# A nanobody against Alkalihalobacillus thioredoxin

The target is thioredoxin from Alkalihalobacillus: MSKIQEIQTLKQWEEIYMKSAERKAIILKYNEHCVICQRAYSEFEKFFSQYDKENVDVYIIDVVRSKPVSKQVANDLEVTHQSPQLIIMKDFDSVWCDNHQSIELKNIQAGSRKIS

The starting nanobody, numbered sequentially along its chain: QVQLQESGGGLVQAGGSLRLSCAASGSTSNIIDMGWYRQAPGKEREFVATIISDGRIYYADSVKGRFTISRDNAKNTVYLQMNSLKPEDTAVYYCAVKVRIGRSPFDKYKYWGQGTQVTVSS

Every structure and outcome here is a computed prediction, not a laboratory measurement.

## 1. R56T

The R56T mutant is predicted to bind far worse than the starting design, which remains the template. Binder R56, in CDR2, forms salt bridges with target E14 and D76. Threonine is short and uncharged, so it cannot replace them, and the mutant has no reliable placement on the target.

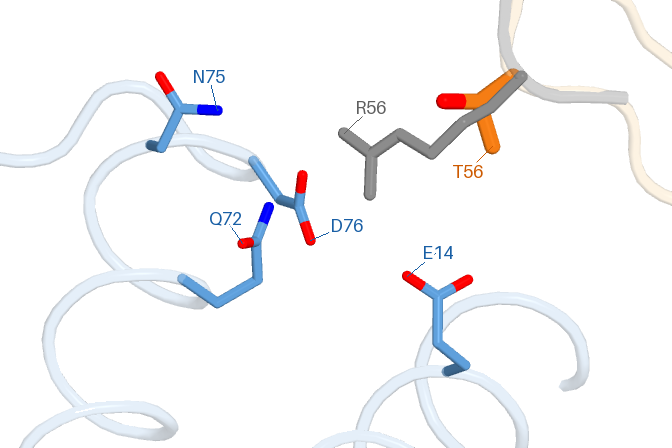
R56T overlaid on the template's pose near target E14 and D76, with the old side chain gray, the new one orange and target residues blue. These views use one predicted model apiece and draw its polar contacts as dashes; the description keeps to bonds found in a majority of the models.

## 2. T50E

The predicted change in binding for T50E is a large decrease. Binder T50, in CDR2, rests against target F92, and with glutamate the complex becomes uncertain. A carboxylate is probably costly to bury against that aromatic ring.

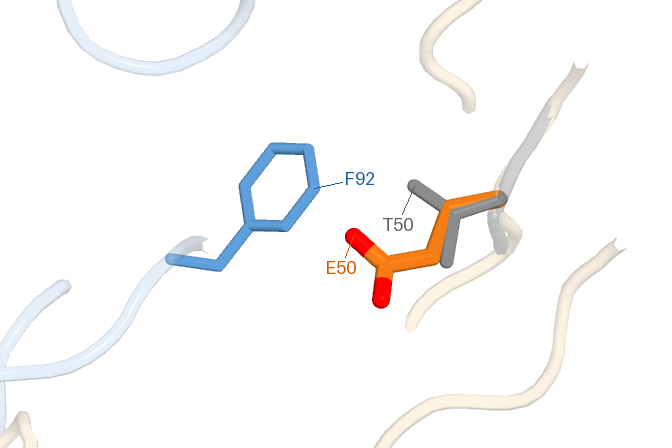
T50E overlaid on the template's pose beside target F92.

## 3. Y58I

Y58I appears to hurt predicted binding. The binder's CDR2 tyrosine lies against target M18, whereas the isoleucine mutant finds no dependable pose. Isoleucine is hydrophobic, but its branched shape may be a poor substitute for a flat ring.

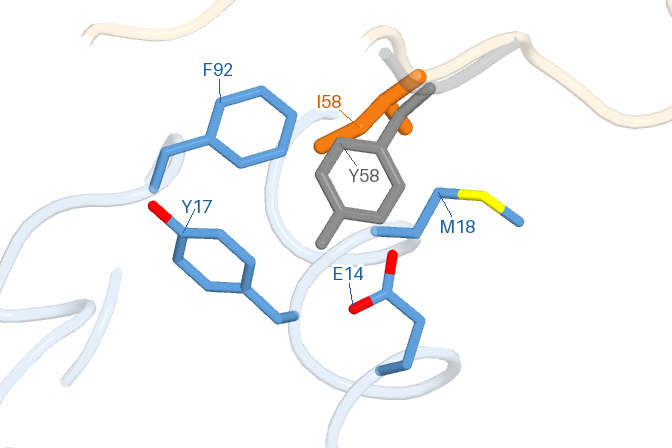
Y58I with target E14, Y17, M18 and F92.

## 4. Y58F

Judged against the template, Y58F improves predicted binding, and this mutant becomes the new template. Where tyrosine packs against target M18, phenylalanine also engages E14, Y17 and F92. Elsewhere, binder I52 meets target Y17 and binder F47 gains a backbone hydrogen bond to target E22, although binder E46 also approaches that like charge. Losing the hydroxyl plausibly lets the ring settle into a largely nonpolar patch.

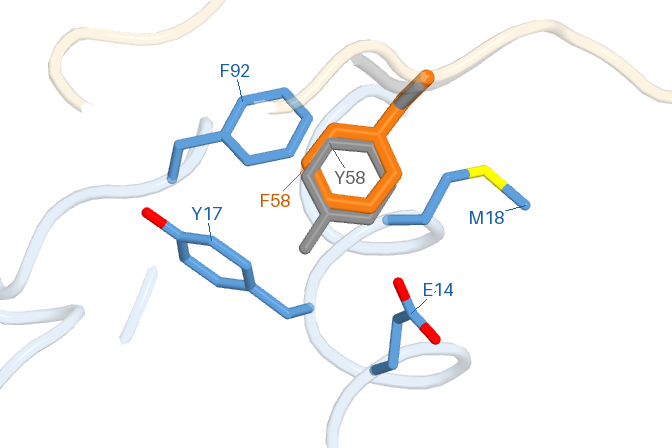
Y58F with target E14, Y17, M18 and F92.

## 5. R100E

When introduced into the template, R100E impairs predicted binding. Binder R100, in CDR3, forms a salt bridge with target E78, while glutamate makes no lasting contact. Reversing the charge presumably replaces attraction with repulsion.

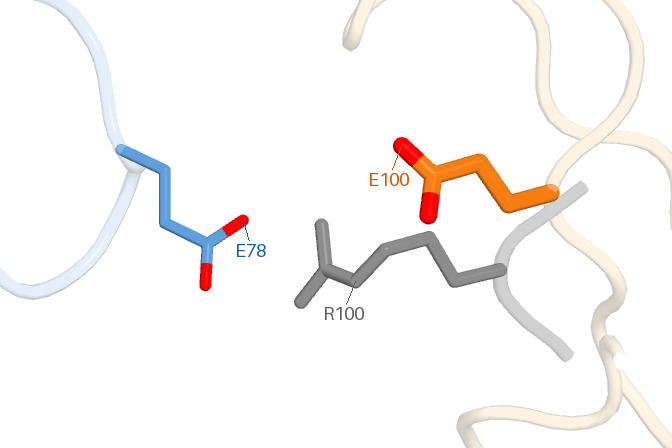
R100E near target E78.

## 6. I57T

The I57T mutant is expected to bind worse. Neither side chain at this CDR2 position touches the target consistently. Binder P105 and F106 gain contact with target V79 and C97, respectively, but binder F47 loses its backbone hydrogen bond to target E22. These mixed changes do not clearly explain the decline, which may be indirect.

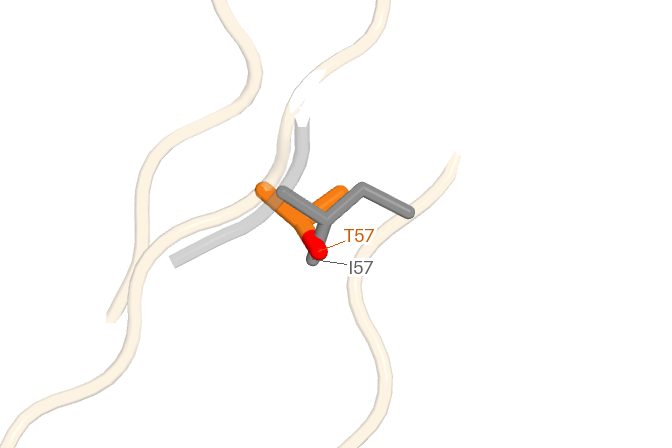
I57T, with no target residue close enough to draw.

## 7. K98H

For K98H, computed binding falls sharply. Binder K98, in CDR3, forms salt bridges with target D91 and D93, hydrogen-bonds to the D91 backbone and lies against D93. With histidine, no trustworthy pose emerges. Shorter and mostly neutral, it probably cannot serve this acidic cluster as a flexible lysine does.

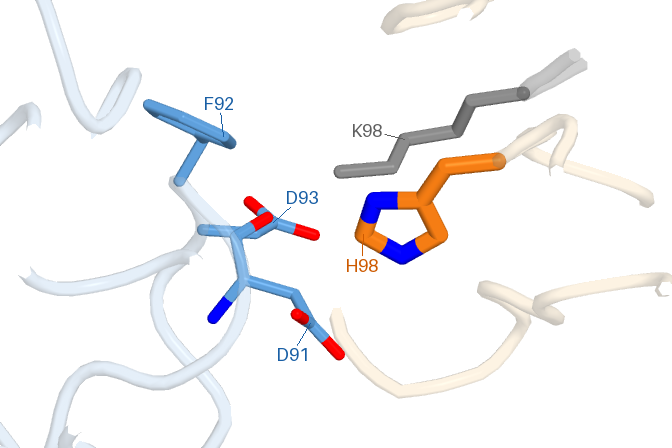
K98H with target D91, F92 and D93.

## 8. R56K

R56K seems to hurt predicted binding badly. In the current template, binder R56 pairs with target D76. Lysine keeps the positive charge, yet the mutant's placement is uncertain. Charge alone therefore looks insufficient, and the site may need arginine's reach or the hydrogen-bonding geometry of its guanidinium group.

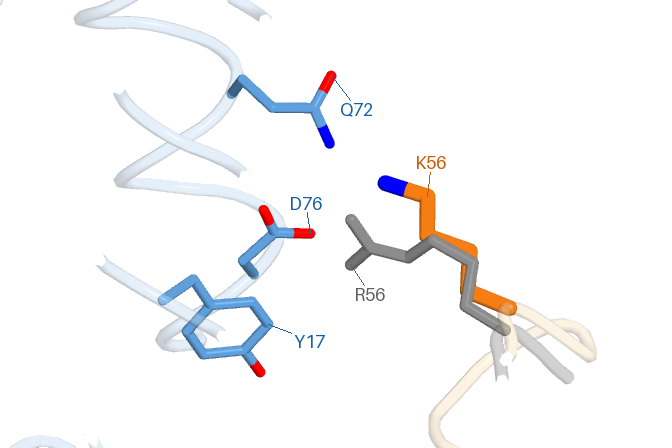
R56K with target Y17, Q72 and D76.

## 9. R56G

Compared with the template, R56G greatly diminishes predicted binding. Glycine removes the side chain that bridges to target D76, and no convincing complex is found. Added flexibility in the binder's CDR2 could compound the loss.

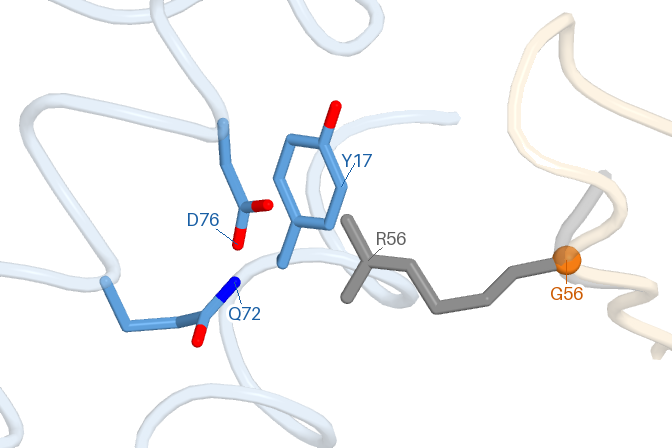
R56G overlaid on the template's pose near target Y17, Q72 and D76.

## 10. F58T

Introducing F58T severely impairs predicted binding. Binder F58 nestles among target E14, Y17, M18 and F92, and the threonine mutant has no settled pose. A small, polar side chain would likely leave much of this patch uncovered.

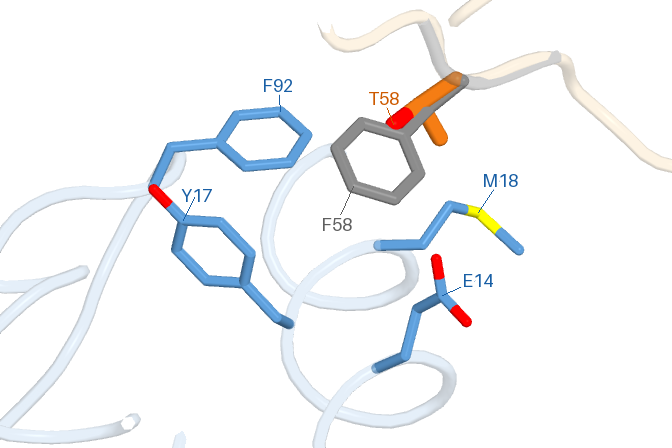
F58T overlaid on the template's pose with target E14, Y17, M18 and F92.

## 11. R56I

The R56I mutant is predicted to bind far worse. Isoleucine offers target D76 neither a charge nor a hydrogen bond, and the binder cannot be placed reliably. Hydrophobic bulk appears to be no replacement for the arginine's salt bridge.

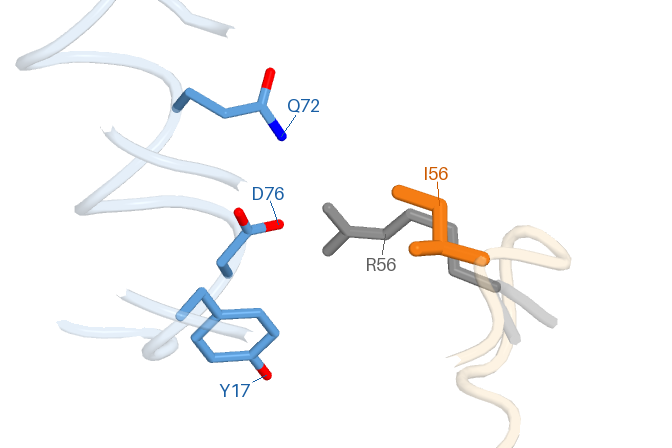
R56I with target Y17, Q72 and D76.

## 12. Y59F

Predicted binding is essentially unchanged by Y59F, and the template keeps its tyrosine. Either ring at this CDR2 position only grazes target M18. The same substitution helps at neighboring position 58, but here the hydroxyl probably lies too far to the periphery to matter.

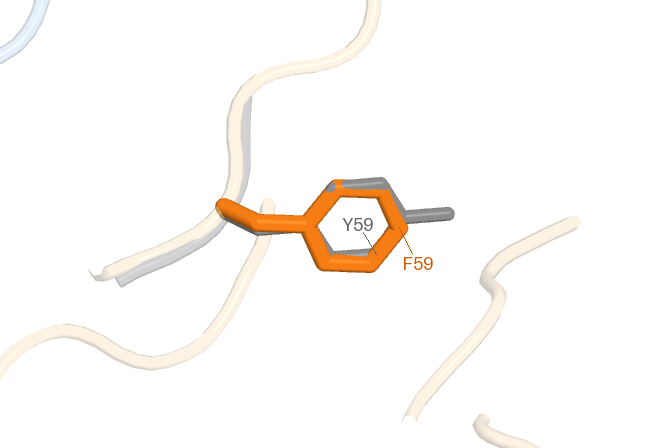
Y59F, with no target residue close enough to draw.

## 13. I101T

I101T appears to help predicted binding and joins Y58F in the template. Neither isoleucine nor threonine at this CDR3 position holds a contact with the target, so the contacts do not explain the gain. An effect on the loop's conformation is possible.

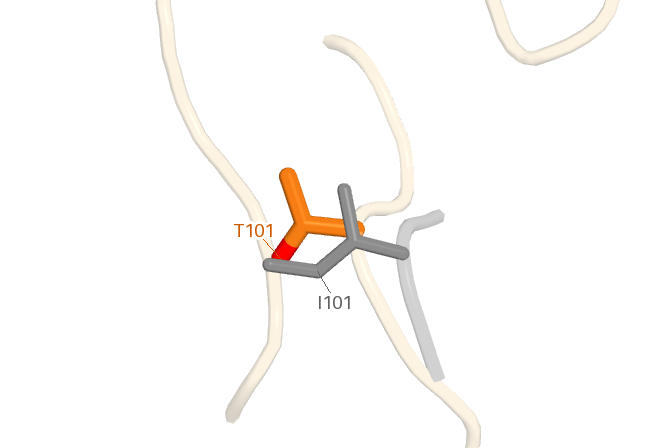
I101T, with no target residue close enough to draw.

## 14. S53R

Judged against the template, S53R confers improved predicted binding, and the edit is carried forward. Binder S53, in CDR2, has no persistent target contact, whereas arginine forms salt bridges with target E78 and D93. Binder P105 also comes to rest on target V79, while binder D33 moves near the like-charged target D93. The long, positive side chain probably helps by reaching carboxylates that serine cannot.

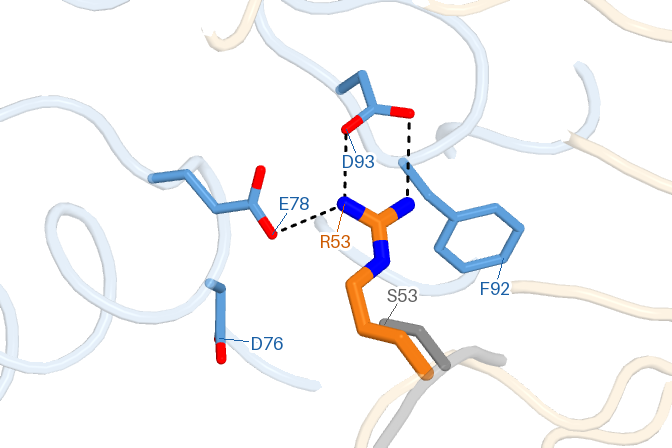
S53R with target D76, E78, F92 and D93.

## 15. R56E

Placed in this template, R56E strongly impairs predicted binding. The binder's salt bridge partner for target D76 becomes an acid itself, and the pose is no longer well defined. Repulsion is likely, although the neutral replacements and lysine also fare very poorly, so losing arginine may be explanation enough.

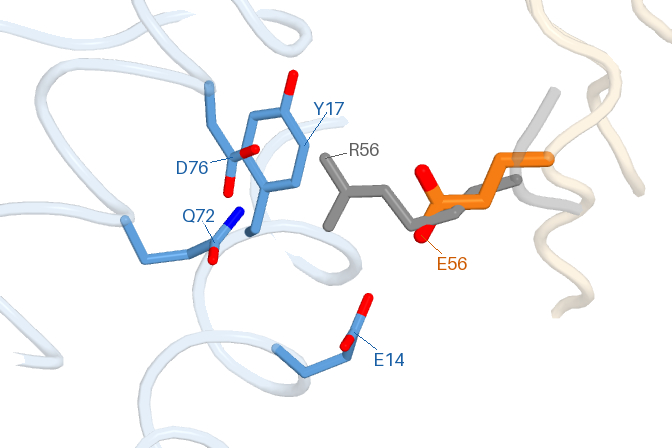
R56E overlaid on the template's pose near target E14, Y17, Q72 and D76.

## 16. R53V

The R53V mutant is expected to bind far worse. The salt bridges to target E78 and D93 disappear, and valine makes no regular contact in their place. Binder P105 leaves target V79, and binder D33 no longer sits near target D93. This reverses the contact changes seen with S53R, supporting the inference that the arginine is valuable for its ion pairs.

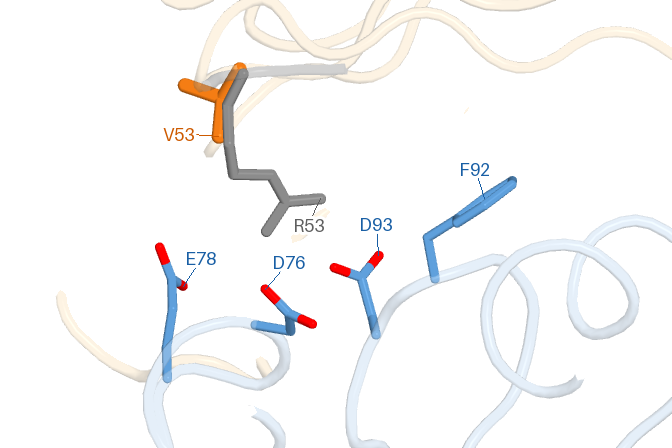
R53V with target D76, E78, F92 and D93.

## 17. I52Y

With I52Y, computed binding shows a large decrease. Binder I52, in CDR2, fits against target Y17 and F92, while the tyrosine mutant yields no credible pose. The larger, hydroxyl-bearing ring may crowd a space that suits a compact aliphatic group.

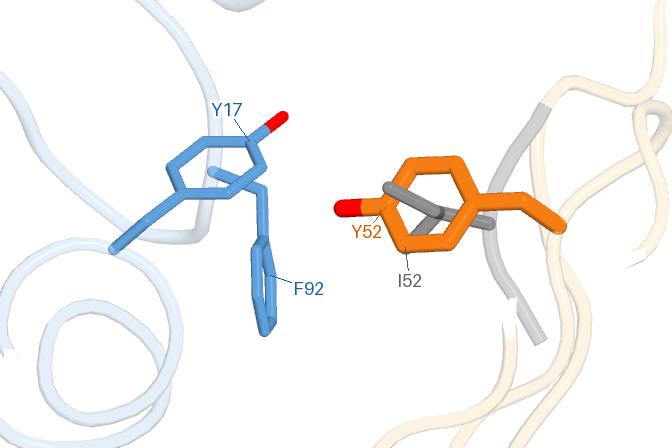
I52Y overlaid on the template's pose beside target Y17 and F92.

## 18. K108A

K108A seems to hurt predicted binding substantially. Binder K108, in CDR3, forms salt bridges with target E78 and D93 and lies along D93, which alanine merely brushes. Binder R53 pairs with the same acids in the template, but it apparently cannot make up for the missing lysine.

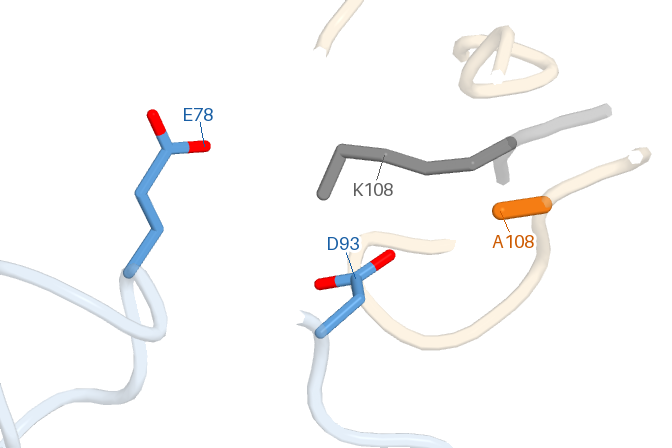
K108A with target E78 and D93.

## 19. F58H

Relative to the template, F58H diminishes predicted binding. Histidine still touches target M18 and adds a hydrogen bond to target E22, but gives up the packing against E14, Y17 and F92. Binder F47 loses its backbone hydrogen bond to target E22, binder E46 moves away from that acid, and binder K110 stops packing against target D91. The new polar contact seems a poor trade for phenylalanine's broad nonpolar fit.

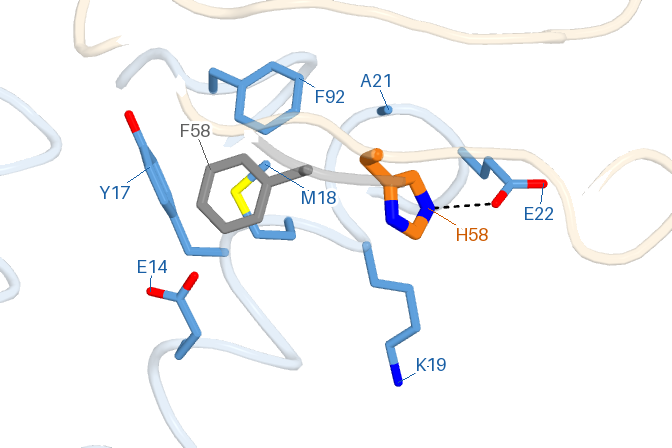
F58H with target E14, Y17, M18, E22 and F92.

## The final design

The best design overall is S53R+Y58F+I101T. It is predicted to bind far better than the starting nanobody, with a confidently modelled interface.

Its sequence is: QVQLQESGGGLVQAGGSLRLSCAASGSTSNIIDMGWYRQAPGKEREFVATIIRDGRIFYADSVKGRFTISRDNAKNTVYLQMNSLKPEDTAVYYCAVKVRTGRSPFDKYKYWGQGTQVTVSS

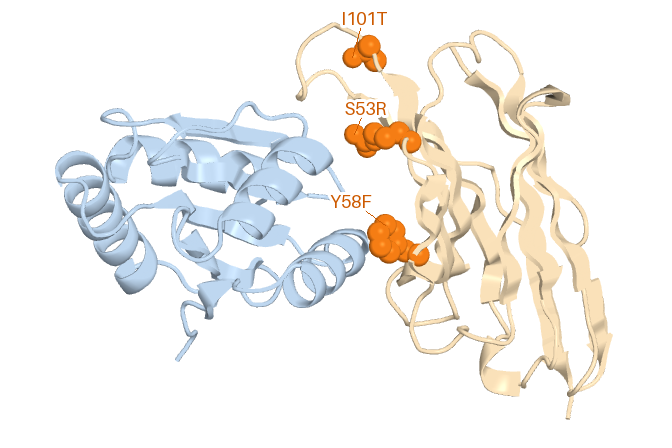
The final complex, with the target pale blue, the binder pale orange and the side chains changed by S53R+Y58F+I101T as orange spheres.

## What this target wants from a binder

The predictions favor positive side chains facing the target's acidic residues. Binder R56 serves target D76, and no tested substitute suffices, even lysine. Binder R53 and K108 share target E78 and D93, with R100 also reaching E78, while binder K98 spans target D91 and D93. Binder K110 and Y37 also engage target D91, though neither is tested by an edit.

They also favor closely fitted, uncharged side chains over target Y17, M18 and F92. At binder position 58, phenylalanine does better than tyrosine, histidine, isoleucine or threonine, and the compact T50 and I52 complete the patch. Binder F47 and F106 add untested packing against the target's M18 to E22 helical segment and its S94 to C97 strand, respectively. Away from the contacts, the predictions prefer isoleucine at binder position 57 and threonine at 101, for reasons that remain unclear.

The changes they disfavor are removing or reversing the binder's positive charges at these acidic sites, placing an acid against target F92, enlarging binder I52 to tyrosine, and giving binder position 58 a smaller or more polar side chain.